# Tuning a nanobody against a Bacteroidota response regulator

The starting design is a 125-residue nanobody that lays its framework face and CDR3 against a response regulator transcription factor from Bacteroidota, possibly just one domain of it.

Target: MIKALIIDDEPSAINTLRLMLERYVPEITDLHFTSNPEEALEIIQKTPPDILFLDIQMPLMNGFELLRKVPSINFKVIFTTAHDQYAIQAIRFSAFDYLLKPIDADELRGAINIYLQRNNTEQVHDDQYKNLLNNITATNKQEFRLAIPTDNGMYFYSPDEIIRLEGESNYTRLFFTDKKPLLVSKTLKEYDEILADHGFIRVHKSHLVNKKYVINYTTDGLLVLTDQSKVEISRRRRDEVIAALKQQ

Starting nanobody: EVQLVESGGGVVQPGRSLRLSCAASGFTISNADLHWVRQAPGKGLEWIGNIDKPGGLEYNPSLKSLVTISRDDSTNTLYLQMNSLRAEDTAIYYCARDKKSDNSKYKSKRRGFYWGKGTLVTVSS

Folding the sequences together gives this model.
Amino acid sequence: MIKALIIDDEPSAINTLRLMLERYVPEITDLHFTSNPEEALEIIQKTPPDILFLDIQMPLMNGFELLRKVPSINFKVIFTTAHDQYAIQAIRFSAFDYLLKPIDADELRGAINIYLQRNNTEQVHDDQYKNLLNNITATNKQEFRLAIPTDNGMYFYSPDEIIRLEGESNYTRLFFTDKKPLLVSKTLKEYDEILADHGFIRVHKSHLVNKKYVINYTTDGLLVLTDQSKVEISRRRRDEVIAALKQQ
Amino acid sequence: EVQLVESGGGVVQPGRSLRLSCAASGFTISNADLHWVRQAPGKGLEWIGNIDKPGGLEYNPSLKSLVTISRDDSTNTLYLQMNSLRAEDTAIYYCARDKKSDNSKYKSKRRGFYWGKGTLVTVSS
């Protein structure tokens, strides 16, 4: 039995999501909804949901401010948001889920499927939430801290600490300036998208490299990095990569 | 038994108007909150608007200037007036009775609507 709560100040958004959940998400058997932030806090306290659908852009108390008032977040949060590139990036950096308005049925179904495939390990941690607040209030994207879930907990890194990422099927290995490599269960493509505006360049199907740490490139098509690693540039990407490195 | 039967769909030229009807049985229409919803081909559901028990209206802001919801208590019928129809208004149109009036105004149980079977509107030259 899955309980959900919708918090959104727009009746049309609430009614649309209610209808979509009824039609496409039979796994949710108990649904609450409200447009009032104070009522929302009361519902969370009395009947905590398993999944919270939370609108970011509410006029009296935005979704981030509402979450700050919740003493313990032991449920899945899925943000709903309009096209706000800065907020979306902060949410992605913090390893939270979101749905763009107008909500697409396939995207909603996909988010629920991912939730259902996880055990009880998808609870929000206080550190993850604090990192979200940090990323939302940052004055520029370079102040963002990347949240990385691992079997041993959630870790937070500046993009400047990462030298390169190496893809291995559905896993990615991150190489740092001052720490041991870390293996995570997120694809290289996902990190490519997350780090797109942070000085990283995809040089190979298996390699994403922080331009800050490139020493040189060889005629053999290798990049040499500050940690002495050598990374292959795919033939298809060579001109693009060389051009991007010259812009430093 | 609660039943909702939509009618008035069909093929209509762009720029024309169309009024859809939803005949209700098994309940008195003024005792329920009622919605119009549509689904374009290959798309998800889109909420058009609702009329509550006292007759208050809410509309999807993107459609507010194009649609009007009304009801006739003497015939137990809900209406959707659509104006200046465009190709993108091609959809199956449903009426639905909201069950939130059977609960508090801030929650509902799973299967919170009674649905009609829908009526197809095709906007085509």

Numbering is sequential along each chain, with no antibody scheme applied. Framework residues Val37, Leu45, Trp47 and Trp115 gather around the target's Leu19, which projects from a helix. In CDR3, Phe113 covers target Arg18, Leu19 and Glu22, while Asp98 forms a salt bridge with that arginine. All structures and binding effects here are computed predictions, not measurements. Each mutant is compared with the baseline, the best design so far.

## 1. D98G, Y106I and F113L

With these CDR3 changes, predicted affinity falls sharply. Glycine cannot keep the salt bridge to target Arg18, and smaller side chains replace the rings lying against target Glu39 and Ile43 and over Leu19. The mutant cannot be placed reliably, so which loss matters most is unclear.

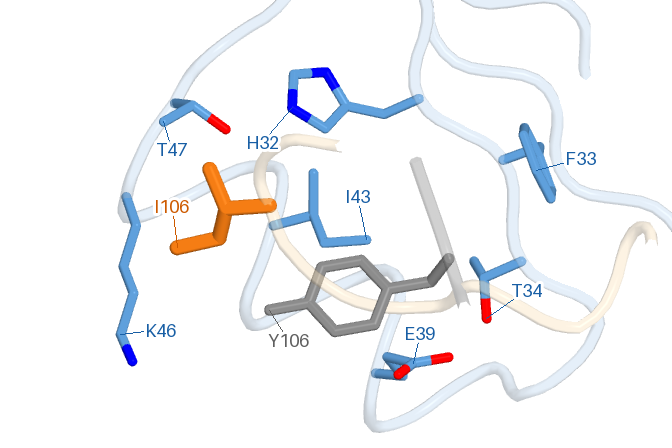
Y106I overlaid on the earlier pose, with the old side chain gray, the new one orange, and target residues including Glu39 and Ile43 blue. The close-ups each come from a single predicted structure, whose polar contacts are dashed; the discussion ignores those that don't recur across predictions.

## 2. K107G and F113K

This mutant is predicted to bind far more weakly. Binder Lys107 only grazes the target strand at Leu31 and His32, whereas Phe113 sits centrally. Trading that ring for a charge beside target Leu19 seems the likelier cost, though there is no dependable pose to check.

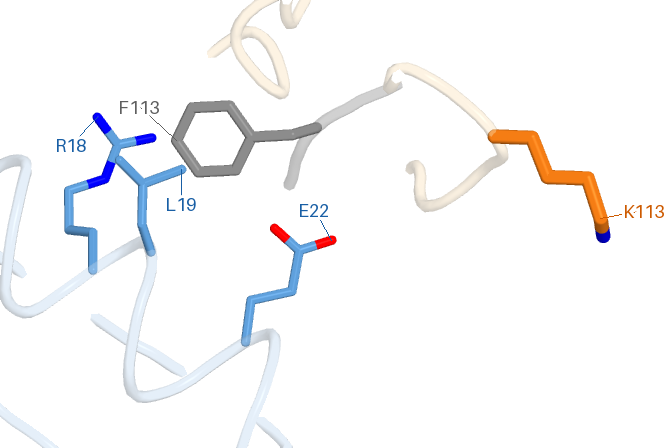
F113K superimposed on the earlier pose, beside target Arg18, Leu19 and Glu22.

## 3. R110G

Predicted affinity rises with R110G, which enters the baseline. CDR3 gives up a hydrogen bond to the backbone of target Ile28 and contact with Thr29. In exchange, binder Arg111 and Gly112 both gain hydrogen bonds to target Glu22. The new glycine makes no lasting contact itself, so it probably helps by letting its neighbours settle.

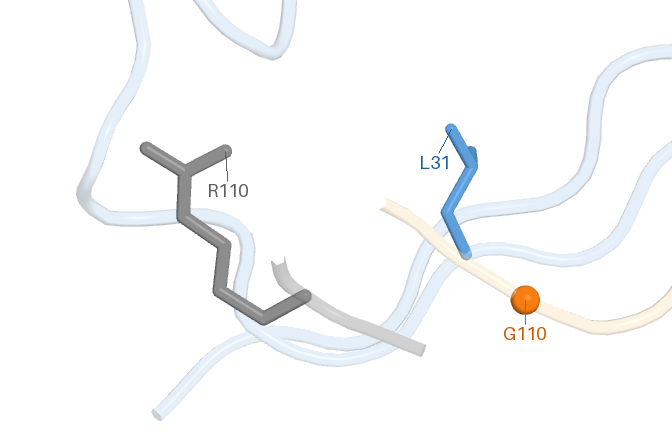
R110G near target Leu31, with the old binder overlaid on the new pose.

## 4. S108T and F113Y

S108T with F113Y lowers predicted affinity steeply. Threonine adds a branch where binder Ser108 meets target Phe33, and tyrosine adds a hydroxyl to the ring over Leu19. Either might crowd a close fit, but the modelled placement is too uncertain to tell.

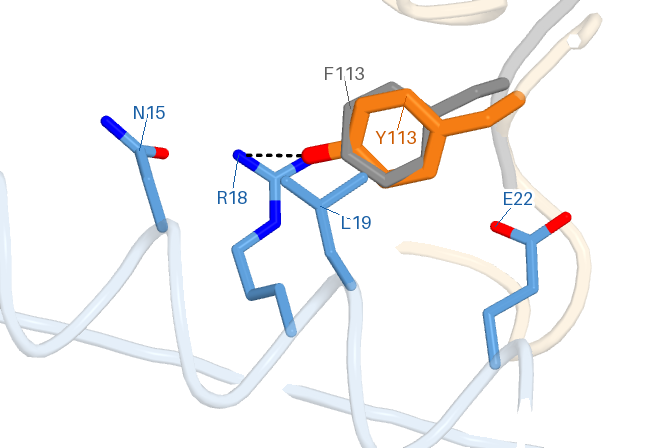
F113Y with target Asn15, Arg18, Leu19 and Glu22.

## 5. S108G, R111F and F113K

Together these changes are predicted to weaken binding greatly. They remove the serine against target Phe33, the ring over Leu19, and an arginine that pairs with Glu22 and hydrogen-bonds to nearby target backbone. No convincing pose emerges, and this mutant alone cannot separate the effects.

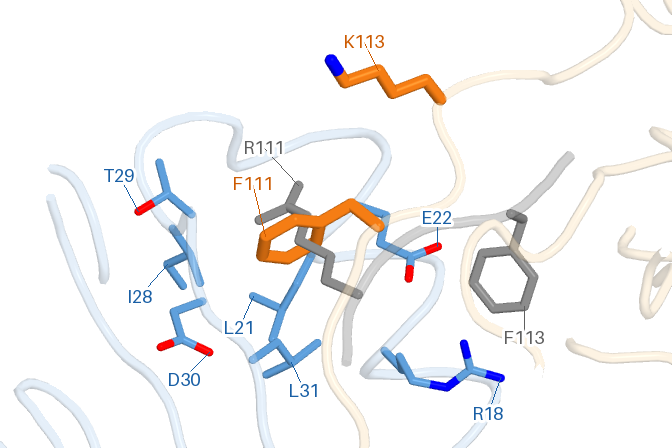
R111F and F113K among target residues including Arg18, Glu22, Ile28 and Leu31.

## 6. K109S, G110H and F113Y

Predicted affinity drops a long way for this combination. Binder Lys109 and Gly110 have little contact to lose, although histidine could restrict the loop. F113Y is shared with mutant 4, which casts suspicion on its hydroxyl near target Leu19, but neither mutant isolates it or gives a trustworthy pose.

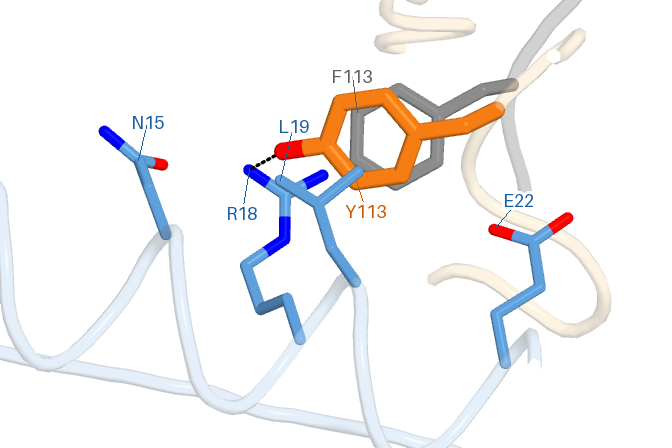
F113Y beside target Arg18, Leu19 and Glu22.

## 7. S108G and R111F

This pair is predicted to bind more tightly and is carried forward. Binder Phe111 lies against target Leu31 and Phe33, while Gly108 only skims Thr29 and Asp30. Hydrophobic contact, perhaps helped by a freer backbone, appears to outweigh losing the arginine's polar network and binder Gly112's hydrogen bond to target Glu22. Mutant 5 differs only by F113K, so in this loop that lysine is very costly.

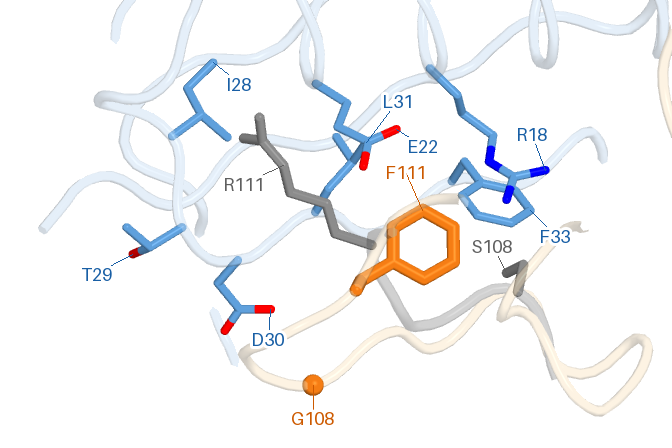
R111F and S108G with target residues including Glu22, Leu31 and Phe33.

## 8. E58A and K107F

E58A and K107F leave predicted affinity about level, and the baseline stands. CDR2 loses its contact with target Pro11, and the new CDR3 ring merely brushes target Asp30. Neither original side chain seems essential, unless the effects cancel.

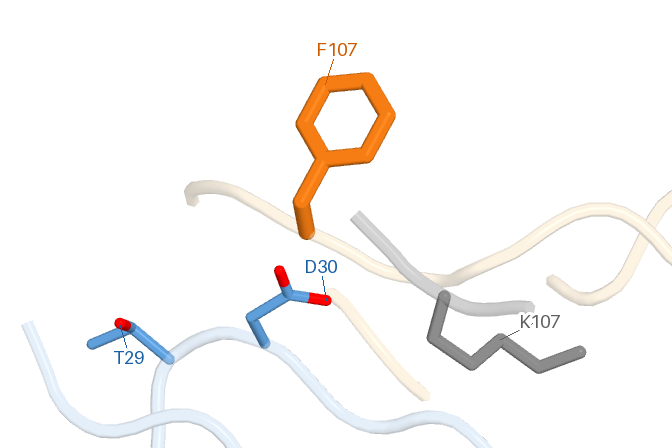
K107F near target Thr29 and Asp30, with the old binder superimposed on the new pose.

## 9. D98T

On its own, D98T makes predicted affinity fall sharply. Neutral threonine cannot form the salt bridge and scarcely reaches target Arg18. The nanobody shifts: its Asn103 replaces Lys100 against target Phe33, and its Tyr106 backbone bonds to target Ser35. These gains evidently do not compensate, suggesting that the charge pair is an anchor.

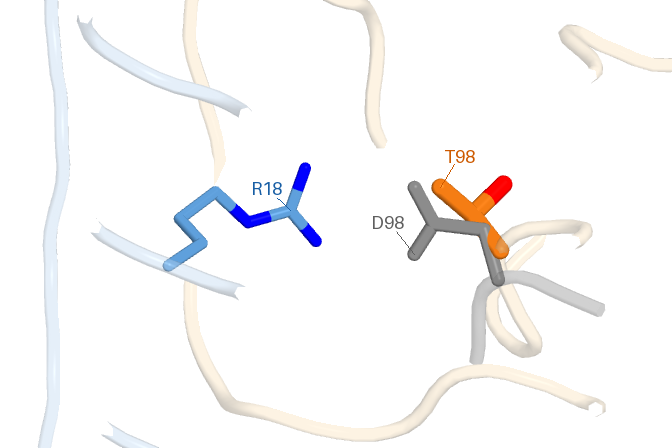
D98T opposite target Arg18.

## 10. S104D and K105D

Predicted binding is essentially unchanged by S104D and K105D, and neither is kept. Binder Ser104 has no persistent partner, Lys105 only grazes target His32, and neither aspartate engages the target. This stretch of CDR3 probably leaves the added charges in solvent.

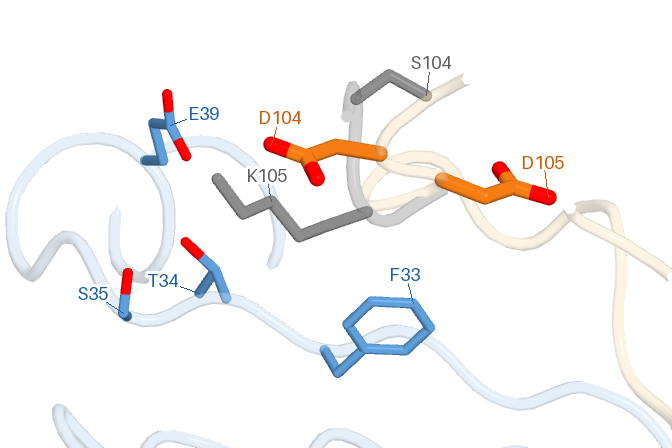
S104D and K105D with target Phe33, Thr34, Ser35 and Glu39.

## 11. K107T

The K107T mutant is predicted to bind about as tightly as the baseline, which stays. Where lysine makes only glancing contact, threonine hydrogen-bonds to target Thr34 and Glu39, and binder Phe111 also gains contact with target Glu22. The contacts do not explain why this brings no benefit.

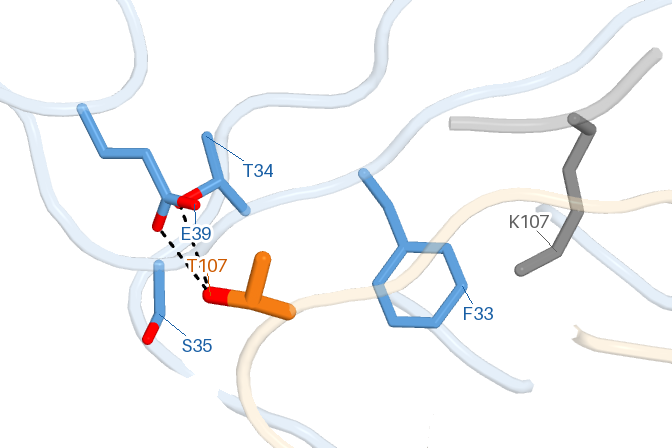
K107T near target Thr34 and Glu39, with the old binder overlaid on the new pose.

## 12. H35Y, D98N and G112V

Predicted affinity falls heavily with these changes. In CDR1, tyrosine enlarges a side chain already against target Asn15. In CDR3, valine adds bulk near target Glu22, and asparagine removes the charge facing Arg18. Given D98T, the lost charge is a plausible cause, but without a reliable pose the other changes remain suspects.

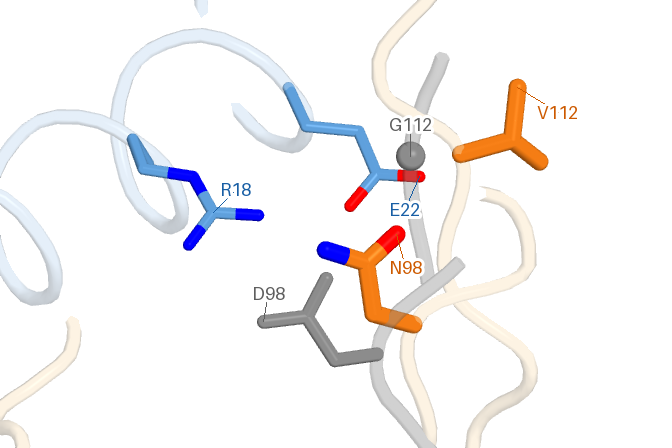
G112V and D98N placed on the earlier pose, beside target Arg18 and Glu22.

## 13. E58V, G112H and F113H

This mutant is predicted to bind more weakly. Binder Val58 still meets target Pro11, but the pose shifts. Binder His112 reaches target Leu19 and bonds through its backbone to Glu22, while binder Phe111 gains contact with target Leu21 and Glu22. At binder position 113, histidine keeps only a trace of the phenylalanine's contacts. Polar histidines may simply make a poorer cover for this helix.

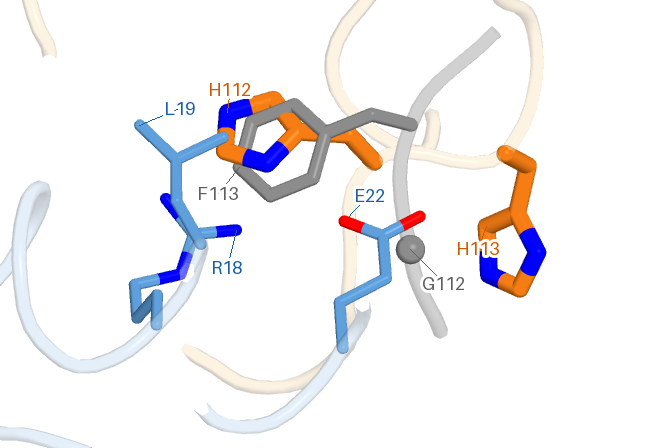
F113H and G112H with target Arg18, Leu19 and Glu22.

## 14. K107G, G112I and F113K

Predicted affinity rises with this combination, and it becomes the baseline. In a shifted pose, binder Ile112 covers target Asn15, Arg18 and Leu19, and binder Lys113 forms a salt bridge with target Glu22. The nanobody's Gly107 makes little contact, but its Ser104 and the backbone of Tyr106 gain hydrogen bonds to target Glu39 and Ser35, respectively.

Why is lysine acceptable here, given mutants 2 and 5? Both have glycine at position 112. Isoleucine probably takes over the phenylalanine's hydrophobic role and frees the lysine to pair with the acid, although no mutant isolates G112I.

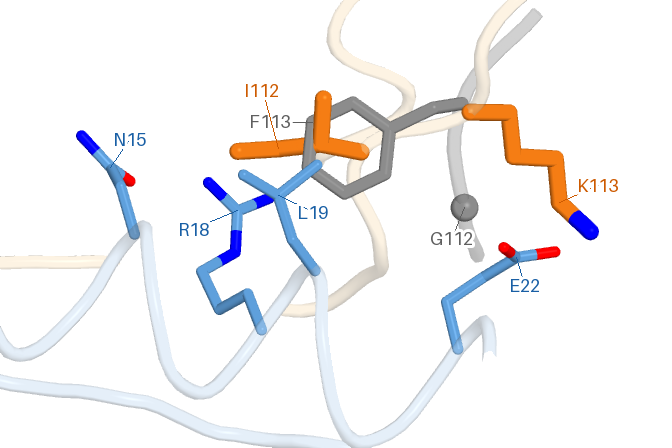
F113K and G112I with target Asn15, Arg18, Leu19 and Glu22.

## 15. F111I and I112M

F111I with I112M brings a large fall in predicted affinity. Binder Ile111 still meets target Glu22 and Leu31 but loses the ring's reach to Leu21, Ile28 and Thr29. Binder Met112 keeps the isoleucine's partners and adds a backbone hydrogen bond to target Glu22, against which binder Trp115 now rests in place of Lys113. The missing ring looks the likelier cause, though methionine may contribute.

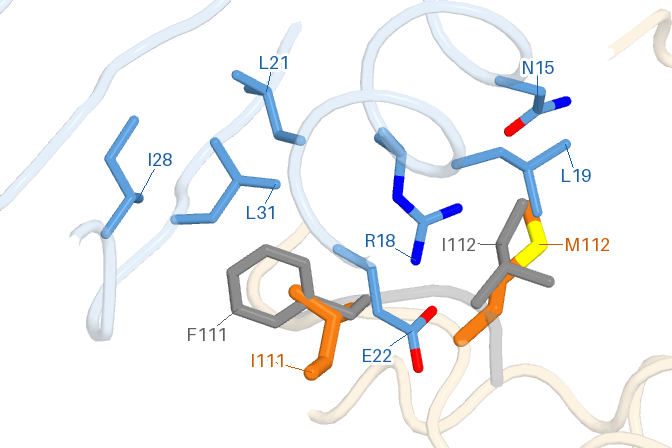
F111I and I112M among target residues including Leu19, Leu21, Glu22, Ile28 and Leu31.

## The final design and what the target favors

The best design is mutant 14, carrying K107G, S108G, R110G, R111F, G112I and F113K. It is predicted to bind far more tightly than the start, with moderate confidence in the modelled interface.

Final nanobody: EVQLVESGGGVVQPGRSLRLSCAASGFTISNADLHWVRQAPGKGLEWIGNIDKPGGLEYNPSLKSLVTISRDDSTNTLYLQMNSLRAEDTAIYYCARDKKSDNSKYGGKGFIKYWGKGTLVTVSS

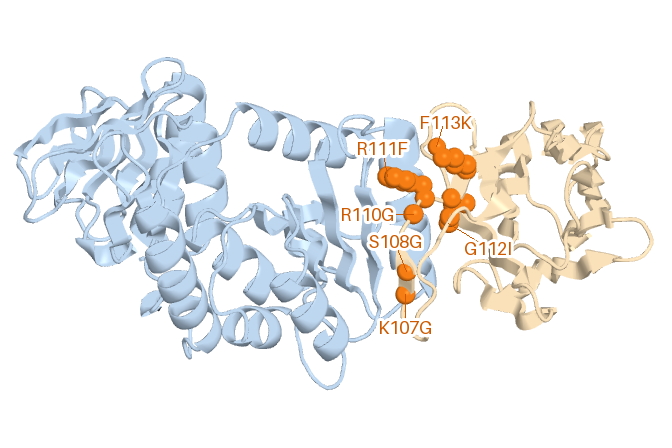
The whole final complex, with the target pale blue, the binder pale orange and side chains that differ from the start as orange spheres.

The predictions favor a hydrophobic enclosure for target Leu19, built from binder Val37, Leu45, Trp47 and Ile112. Complementary charges flank it: binder Asp98 for target Arg18, and binder Lys113 for target Glu22. They also favor a broad aromatic side chain at binder position 111, spanning from target Leu21 to Ile28 and Leu31.

Glycine suits binder positions 108 and 110, where the main chain hydrogen-bonds to the target strand at Phe33 and Leu31. Binder Tyr106 extends that backbone pairing to target Ser35. Binder positions 58, 104, 105 and 107 look tolerant, at least in the poses where they are varied.

The predictions argue against neutralizing binder Asp98, probably against shrinking Phe111, and against replacing a phenylalanine at 113 unless a hydrophobic neighbour takes its place over the target's Leu19.